The starting design is a nanobody modelled against a plasmid stabilization protein from Hyphomicrobiales, with all three CDR loops touching the target. All structures and binding outcomes here come from computation, not experiment.

Target: MAVAFSPAAVQDLEEIGDYIHTDNPIAAYHVIAELRVRCNRLVDMPRMGVPRPELWAGLRAFPFRRYVVFYTVEGEDVRIERILHGARDIETIFGKEDERPEG

Starting binder: QGQLVESGGGLVQPGGSLRLSCADAGSDFDIYILGWYRQAPGKERELVARILSESLTRYADFVKGRFTISRDNAKSTLYLQMNSLKPEDTAMYYCAKLRVRPLGPNEKYWGQGTRVTVSA

Computed backbone of the complex, before any changes:
Amino acid sequence: MAVAFSPAAVQDLEEIGDYIHTDNPIAAYHVIAELRVRCNRLVDMPRMGVPRPELWAGLRAFPFRRYVVFYTVEGEDVRIERILHGARDIETIFGKEDERPEG
Amino acid sequence: QGQLVESGGGLVQPGGSLRLSCADAGSDFDIYILGWYRQAPGKERELVARILSESLTRYADFVKGRFTISRDNAKSTLYLQMNSLKPEDTAMYYCAKLRVRPLGPNEKYWGQGTRVTVSA
């Protein structure tokens, strides 16, 4: 079993690291390293996150600091799909905003 | 920013098939959430299908298994395979891409549309 990051998740990680680095370069390194350790736990515990089938079939999520890590499991492989700030409107991000009439 | 160009629309009989394509001339195609939308005359624009990654797709209820969304990141192209077409599928079809950042504002870009007409 292996953990891979989607292209979008790689970009998410870079932006999070850059944001923290502006204020505290040492903290940025530590946060990113800790996040990778938490993601690597999915090798042994792929179901540790909460299922979110109401967002997308097969999607799971777990919190990490002020962020939410979204991932999928397919067979023996784990893929980190996105890493987003927990205050973001998840329904808007994953679908519902586009169901509104446009003016 | 990217520019999205749809193609593949046309006139088809009920029960027929069409494959829509959406080419993105912009950069960073693979980090976007992509979608197909449609708008019939006098109606509101509505979601048809959305794709987060190759394995994470979502369809409107009216699709009922007739359409398949897919993306080819290497070609920066989004597809919609439309089978078992019905007259009520007649509409202008648009592709869209959504840029979502962990900490920043969302951005959404639309194509110009391709017309699909389903009639006997």

Numbering is sequential along each chain, without an antibody scheme. CDR1 rests on target Pro7 and Ala8, CDR2 surrounds target Trp56 and Phe94, and CDR3 lies along the target helix bearing Glu15, Ile16 and Tyr19. Each trial mutates the parent sequence, meaning the best binder so far.

## Trial 1: Position 103

Problem: What does valine in place of Leu103 do in CDR3?

Solution: Predicted affinity is about the same, and the parent sequence stays. The shorter side chain keeps target Tyr19 but trades Ile16 and His85 for Glu15. Binder Lys108 gains a salt bridge to target Glu99, perhaps compensating.

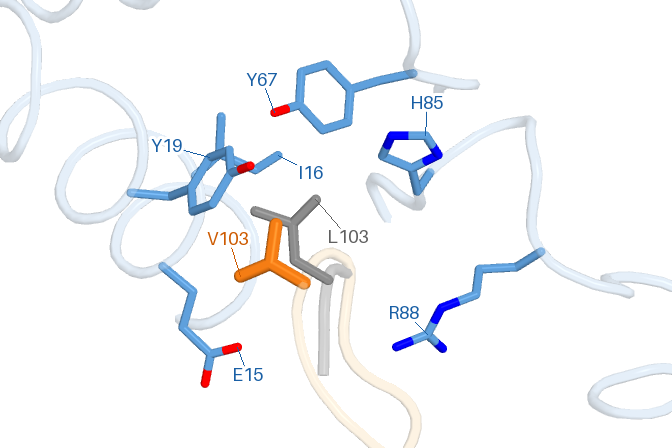
Valine (orange) replaces Leu103 (gray) near target Glu15, Ile16 and Tyr19 (blue). Dashes in these pictures mark polar contacts in a single prediction; the text follows the consensus of the predictions, so the two can differ.

## Trial 2: Position 50

Problem: How does CDR2 take tyrosine in place of Arg50?

Solution: The mutation is predicted to weaken binding. Arginine lies against target Trp56, whereas tyrosine meets Phe94. Binder Arg58 also loses its hold on both, suggesting that the rigid ring disturbs its neighbor.

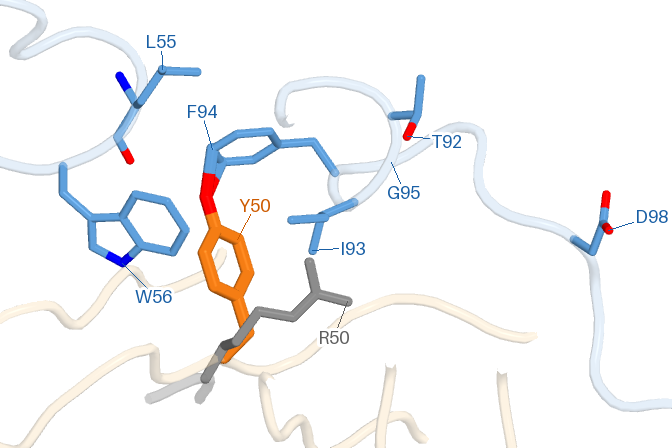
Tyrosine replaces Arg50 near target Trp56 and Phe94.

## Trial 3: Position 53

Problem: What follows from leucine in place of Ser53 in CDR2?

Solution: It comes out far behind in the prediction. Serine only grazes target Glu81, and with leucine the binder cannot be placed reliably. Crowding is possible, but no contacts confirm it.

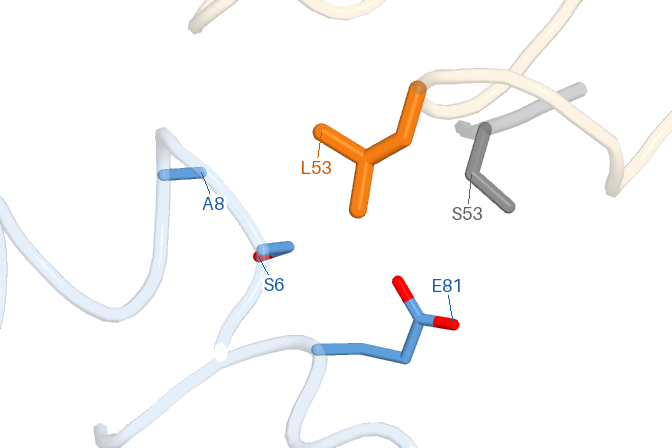
Leucine replaces Ser53 near target Ser6, Ala8 and Glu81.

## Trial 4: Positions 58 and 103

Problem: What about aspartate in place of Arg58 in CDR2, with tyrosine in place of Leu103?

Solution: The pair is expected to enhance affinity and enters the parent sequence. Tyrosine keeps leucine's contacts with target Ile16, Tyr19 and His85, and also reaches and hydrogen-bonds to target Tyr67. A hydroxyl-tipped ring seems suited to this aromatic patch. Aspartate stays against target Trp56 but loses arginine's hydrogen bond to the Phe94 backbone, while binder Arg50 gains one to the backbone of target Leu55. Either mutation could be responsible.

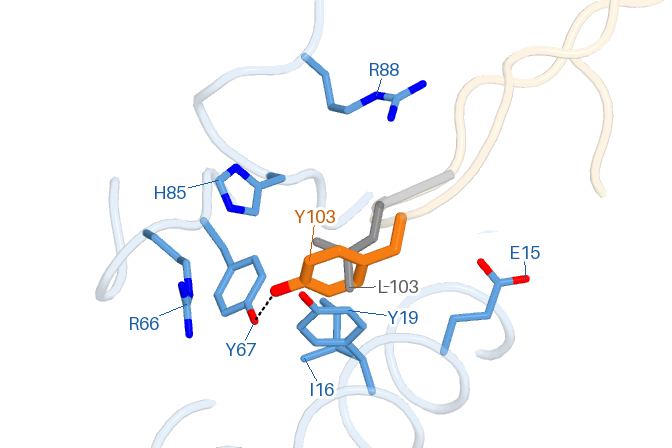
Tyrosine replaces Leu103 near target Tyr19, Tyr67 and His85.

## Trial 5: Position 50

Problem: Does lysine in place of Arg50 matter?

Solution: The prediction is roughly level, so arginine stays. Lysine, also long and positive, preserves the contact with target Trp56 and the Leu55 backbone bond, though it touches Phe94 without hydrogen-bonding to it.

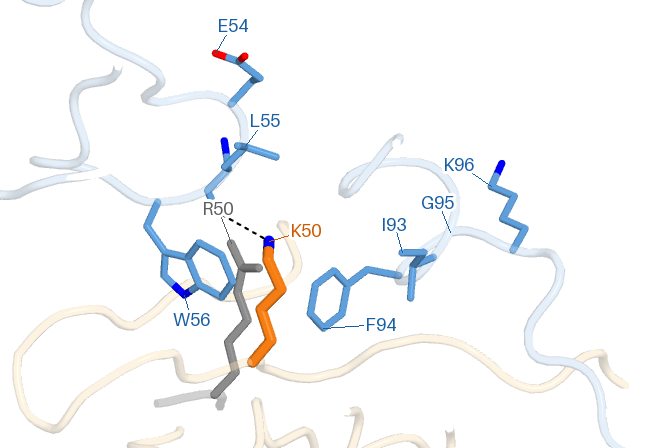
Lysine replaces Arg50 near target Leu55, Trp56 and Phe94.

## Trial 6: Positions 50, 58 and 99

Problem: How do tryptophan in place of Arg50, phenylalanine in place of Asp58 and histidine in place of CDR3's Arg99 fare?

Solution: They are expected to reduce affinity greatly. Tryptophan touches target Trp56 and Phe94 but lacks arginine's backbone bonds, phenylalanine merely brushes the target, and histidine loses the salt bridge to target Glu15. The binder shifts, perhaps for want of these polar anchors.

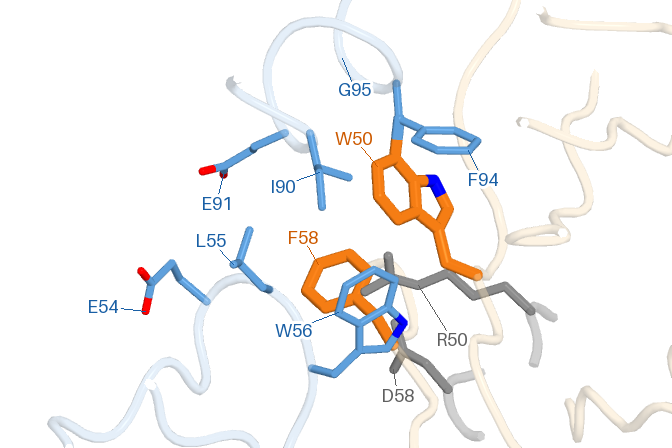
Tryptophan and phenylalanine replace Arg50 and Asp58 near target Trp56 and Phe94.

## Trial 7: Position 100

Problem: What happens with glutamate in place of Val100 in CDR3?

Solution: It is predicted to strengthen binding and is carried forward. The backbone bond to target Arg82 and the Ile93 contact persist, while the Leu84 contact goes. Binder Arg99 gains contact with target Gln11 and a salt bridge to Asp12, so the benefit may be indirect. A negative charge may also suit the surroundings of target Arg82.

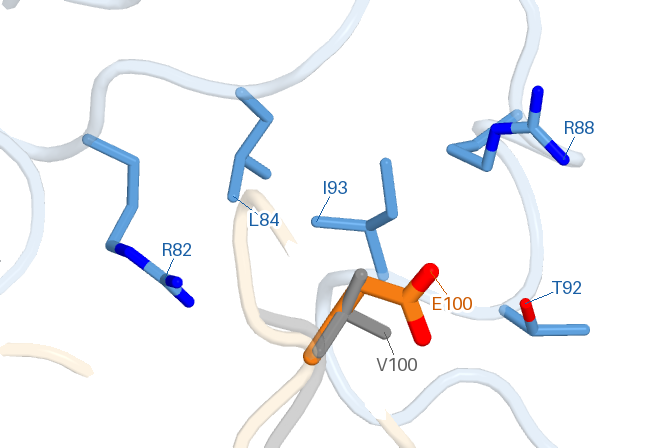
Glutamate replaces Val100 near target Arg82, Leu84 and Ile93.

## Trial 8: Positions 52, 54 and 100

Problem: What comes of methionine in place of Leu52 and glycine in place of Glu54, both in CDR2, plus valine in place of Glu100?

Solution: The combination comes out ahead in the prediction and becomes the parent sequence. Flexible methionine adds target Leu59 to leucine's contacts with Trp56, Glu81 and Phe94. Where Glu54 has no steady partner, glycine's backbone bonds to target Arg79, and binder Ser53 now bonds to the backbone of target Ala8. Valine regains target Leu84 as binder Arg99 loses its recent gains. Since valine trails glutamate in trial 7, the CDR2 pair probably supplies the benefit.

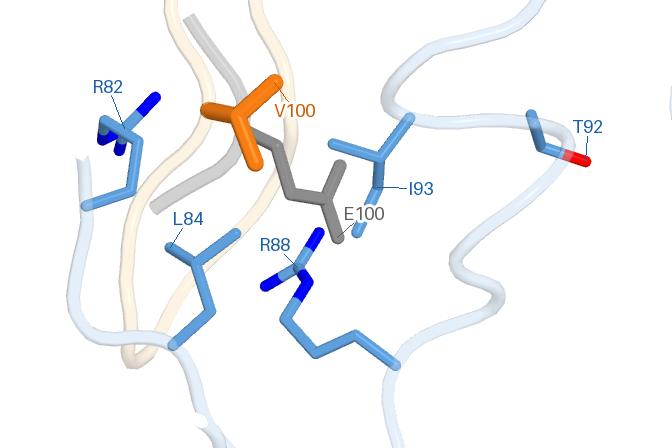
Valine replaces Glu100 near target Arg82, Leu84 and Ile93.

## Trial 9: Positions 58 and 103

Problem: How do arginine in place of Asp58 and leucine in place of Tyr103 perform now?

Solution: They are predicted to weaken binding sharply. Leucine gives up target Tyr67. Arginine swaps a salt bridge with target Lys96 for one with Glu99 and takes over the Leu55 backbone bond from binder Arg50, so its new bonds may come at a neighbor's expense.

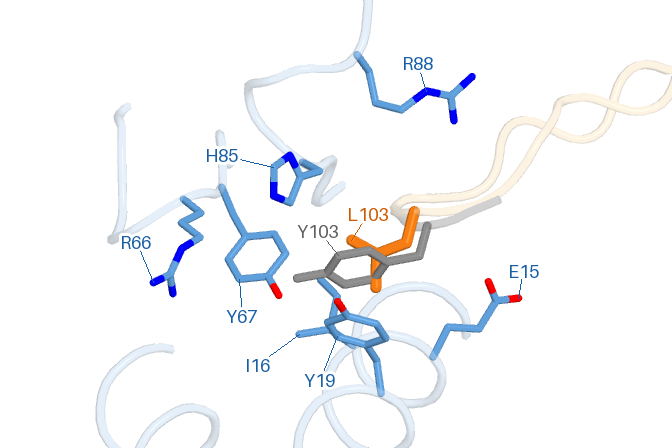
Leucine replaces Tyr103 near target Tyr19, Tyr67 and His85.

## Trial 10: Positions 33 and 51

Problem: What do arginine in place of Ile33 in CDR1 and leucine in place of Ile51 in CDR2 do?

Solution: This design falls far behind in the prediction. Arginine keeps target Trp56 and bonds to the Ile93 backbone but leaves Phe94, and binder Met52 loses target Leu59 and Glu81. Position 51 has little contact either way. A charge in a hydrophobic patch is a plausible cause, though not isolated.

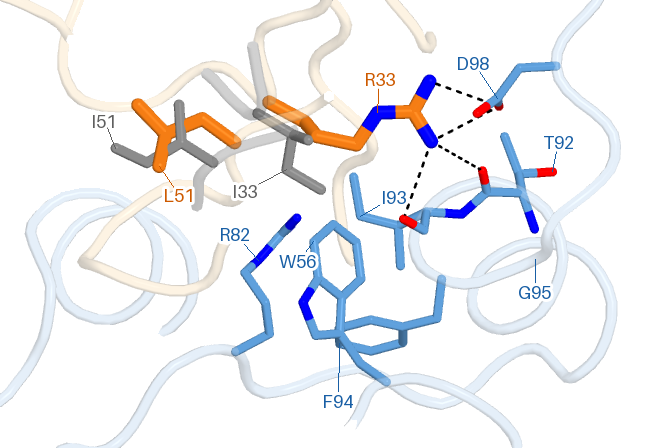
Arginine and leucine replace Ile33 and Ile51, shown with target Trp56, Ile93 and Phe94.

## Trial 11: Positions 103 and 105

Problem: How does CDR3 respond to leucine in place of both Tyr103 and Pro105?

Solution: The mutations are expected to reduce affinity. Leu103 retains target Tyr19 and His85 but loses Ile16 and Tyr67. Neither residue at 105 holds the target steadily, although removing proline could loosen the loop.

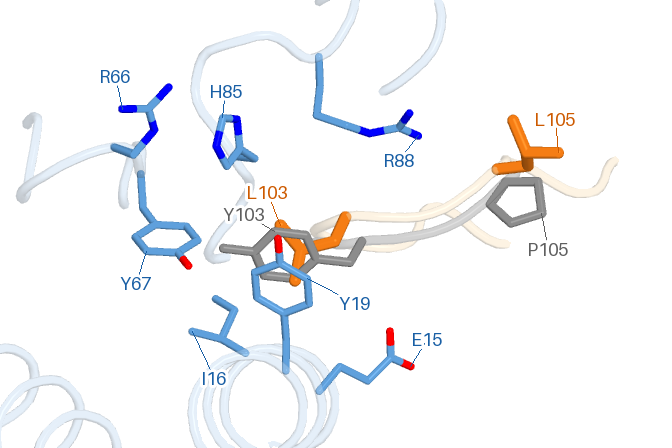
Leucines replace Tyr103 and Pro105, shown with target Ile16, Tyr19 and Tyr67.

## Trial 12: Positions 54 and 103

Problem: What about glutamate in place of Gly54, with leucine in place of Tyr103?

Solution: Weaker binding is predicted. Glutamate loses glycine's bond to target Arg79, and binder Ser53 loses its bond to target Ala8. Leucine lets go of target Ile16 and Tyr67, so both loops may contribute.

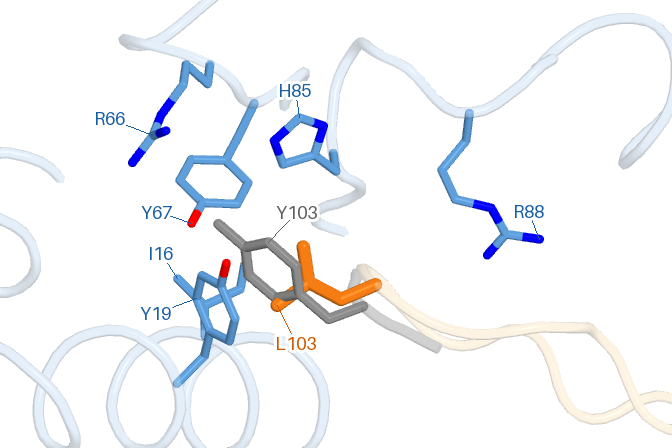
Leucine replaces Tyr103 near target Ile16, Tyr67 and His85.

## Trial 13: Positions 52, 54 and 100

Problem: Where do isoleucine in place of Met52, glutamate in place of Gly54 and leucine in place of Val100 lead?

Solution: They are expected to reduce affinity substantially. Branched isoleucine misses target Leu59 and Glu81, glutamate drops the bond to target Arg79, and binder Ser53 leaves target Ala8. Leucine adds target Phe94, apparently too little to compensate.

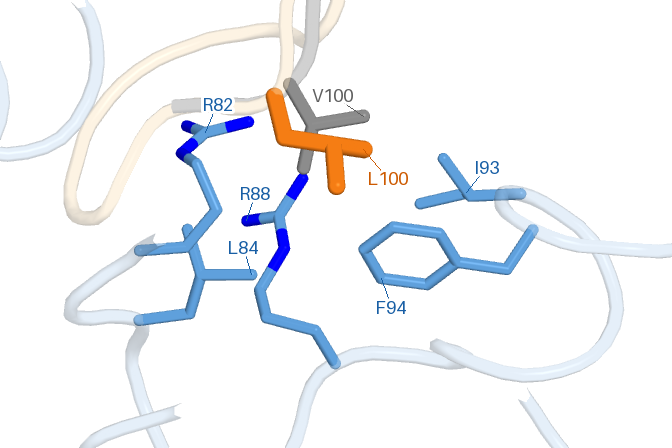
Leucine replaces Val100 near target Leu84, Ile93 and Phe94.

## Trial 14: Positions 56, 58 and 102

Problem: What results from phenylalanine in place of CDR2's Leu56, arginine in place of Asp58 and alanine in place of CDR3's Pro102?

Solution: The design comes out far behind in the prediction. Phenylalanine adds target Leu59 and Glu81, but arginine exchanges the salt bridge to target Lys96 for backbone bonds. Alanine's backbone bonds to target Glu15 and His85, yet proline's fit against Asp12, Glu15 and Ile16 disappears. Lost rigidity and charge pairing may outweigh the additions.

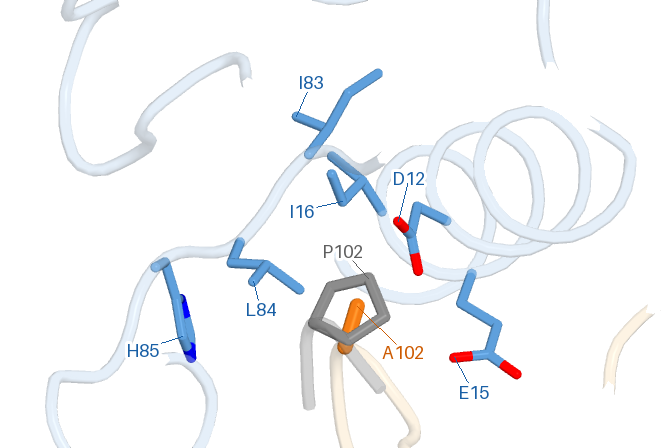
Alanine replaces Pro102 near target Asp12, Glu15 and Ile16.

## Trial 15: Positions 54, 56 and 57

Problem: How does CDR2 fare with tryptophan in place of Gly54, valine in place of Leu56 and methionine in place of Thr57?

Solution: Together they are predicted to weaken binding. Tryptophan leans on target Arg79 without glycine's backbone bond, and methionine loses threonine's backbone bond to target Trp56. Valine keeps leucine's partners. Binder Ser53 leaves target Ala8, suggesting an altered loop shape.

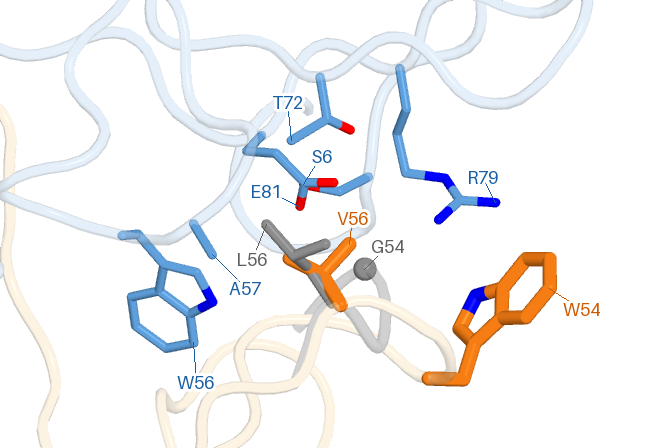
Tryptophan and valine replace Gly54 and Leu56 near target Trp56, Thr72 and Arg79.

## Trial 16: Positions 30 and 103

Problem: What happens with leucine in place of CDR1's Asp30 and methionine in place of Tyr103?

Solution: The pair comes out behind in the prediction. Leucine only skims target Pro7, where aspartate rests, and binder Ile31 loses target Pro7 and Gln11. Methionine keeps tyrosine's partners except target Tyr67. Either loss could matter.

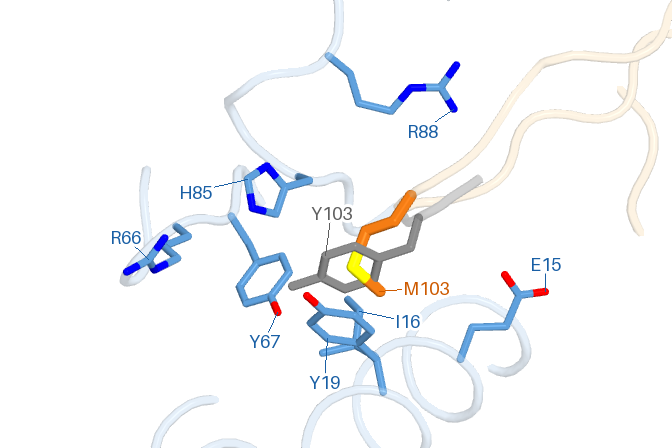
Methionine replaces Tyr103 near target Ile16, Tyr19 and Tyr67.

## What the target wants

The best design comes from trial 8 and is predicted to bind far more strongly than the start. It carries Met52, Gly54, Asp58 and Tyr103.

Final binder: QGQLVESGGGLVQPGGSLRLSCADAGSDFDIYILGWYRQAPGKERELVARIMSGSLTDYADFVKGRFTISRDNAKSTLYLQMNSLKPEDTAMYYCAKLRVRPYGPNEKYWGQGTRVTVSA

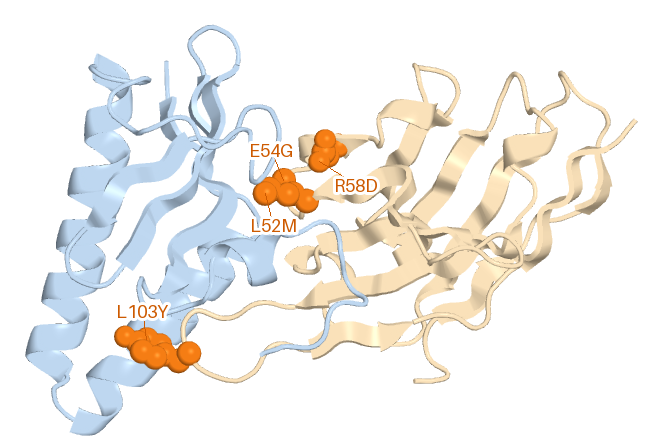
The final complex shows the target in pale blue, the binder in pale orange and the changed side chains as orange spheres.

In CDR3, the predictions favor Tyr103 reaching target Tyr67, Pro102 against the target helix, and Arg99 and Arg101 paired with target Glu15. Position 100 bonds through its backbone and accepts valine or glutamate, with glutamate ahead when compared alone.

Around target Trp56 and Phe94, they favor a binder with hydrophobic Ile33 and Met52, a long positive side chain at 50, and Asp58 facing target Lys96. Small binder residues, Ser53 and Gly54, appear to let CDR2 bond to target Ala8 and Arg79.

The predictions disfavor aromatic rings at binder position 50, bulk at 53 or 54, arginine at 33 or 58, and giving up Pro102 or Tyr103. Most of these preferences are inferred from combined mutations; among the setbacks, only tyrosine at 50 and leucine at 53 are tested alone.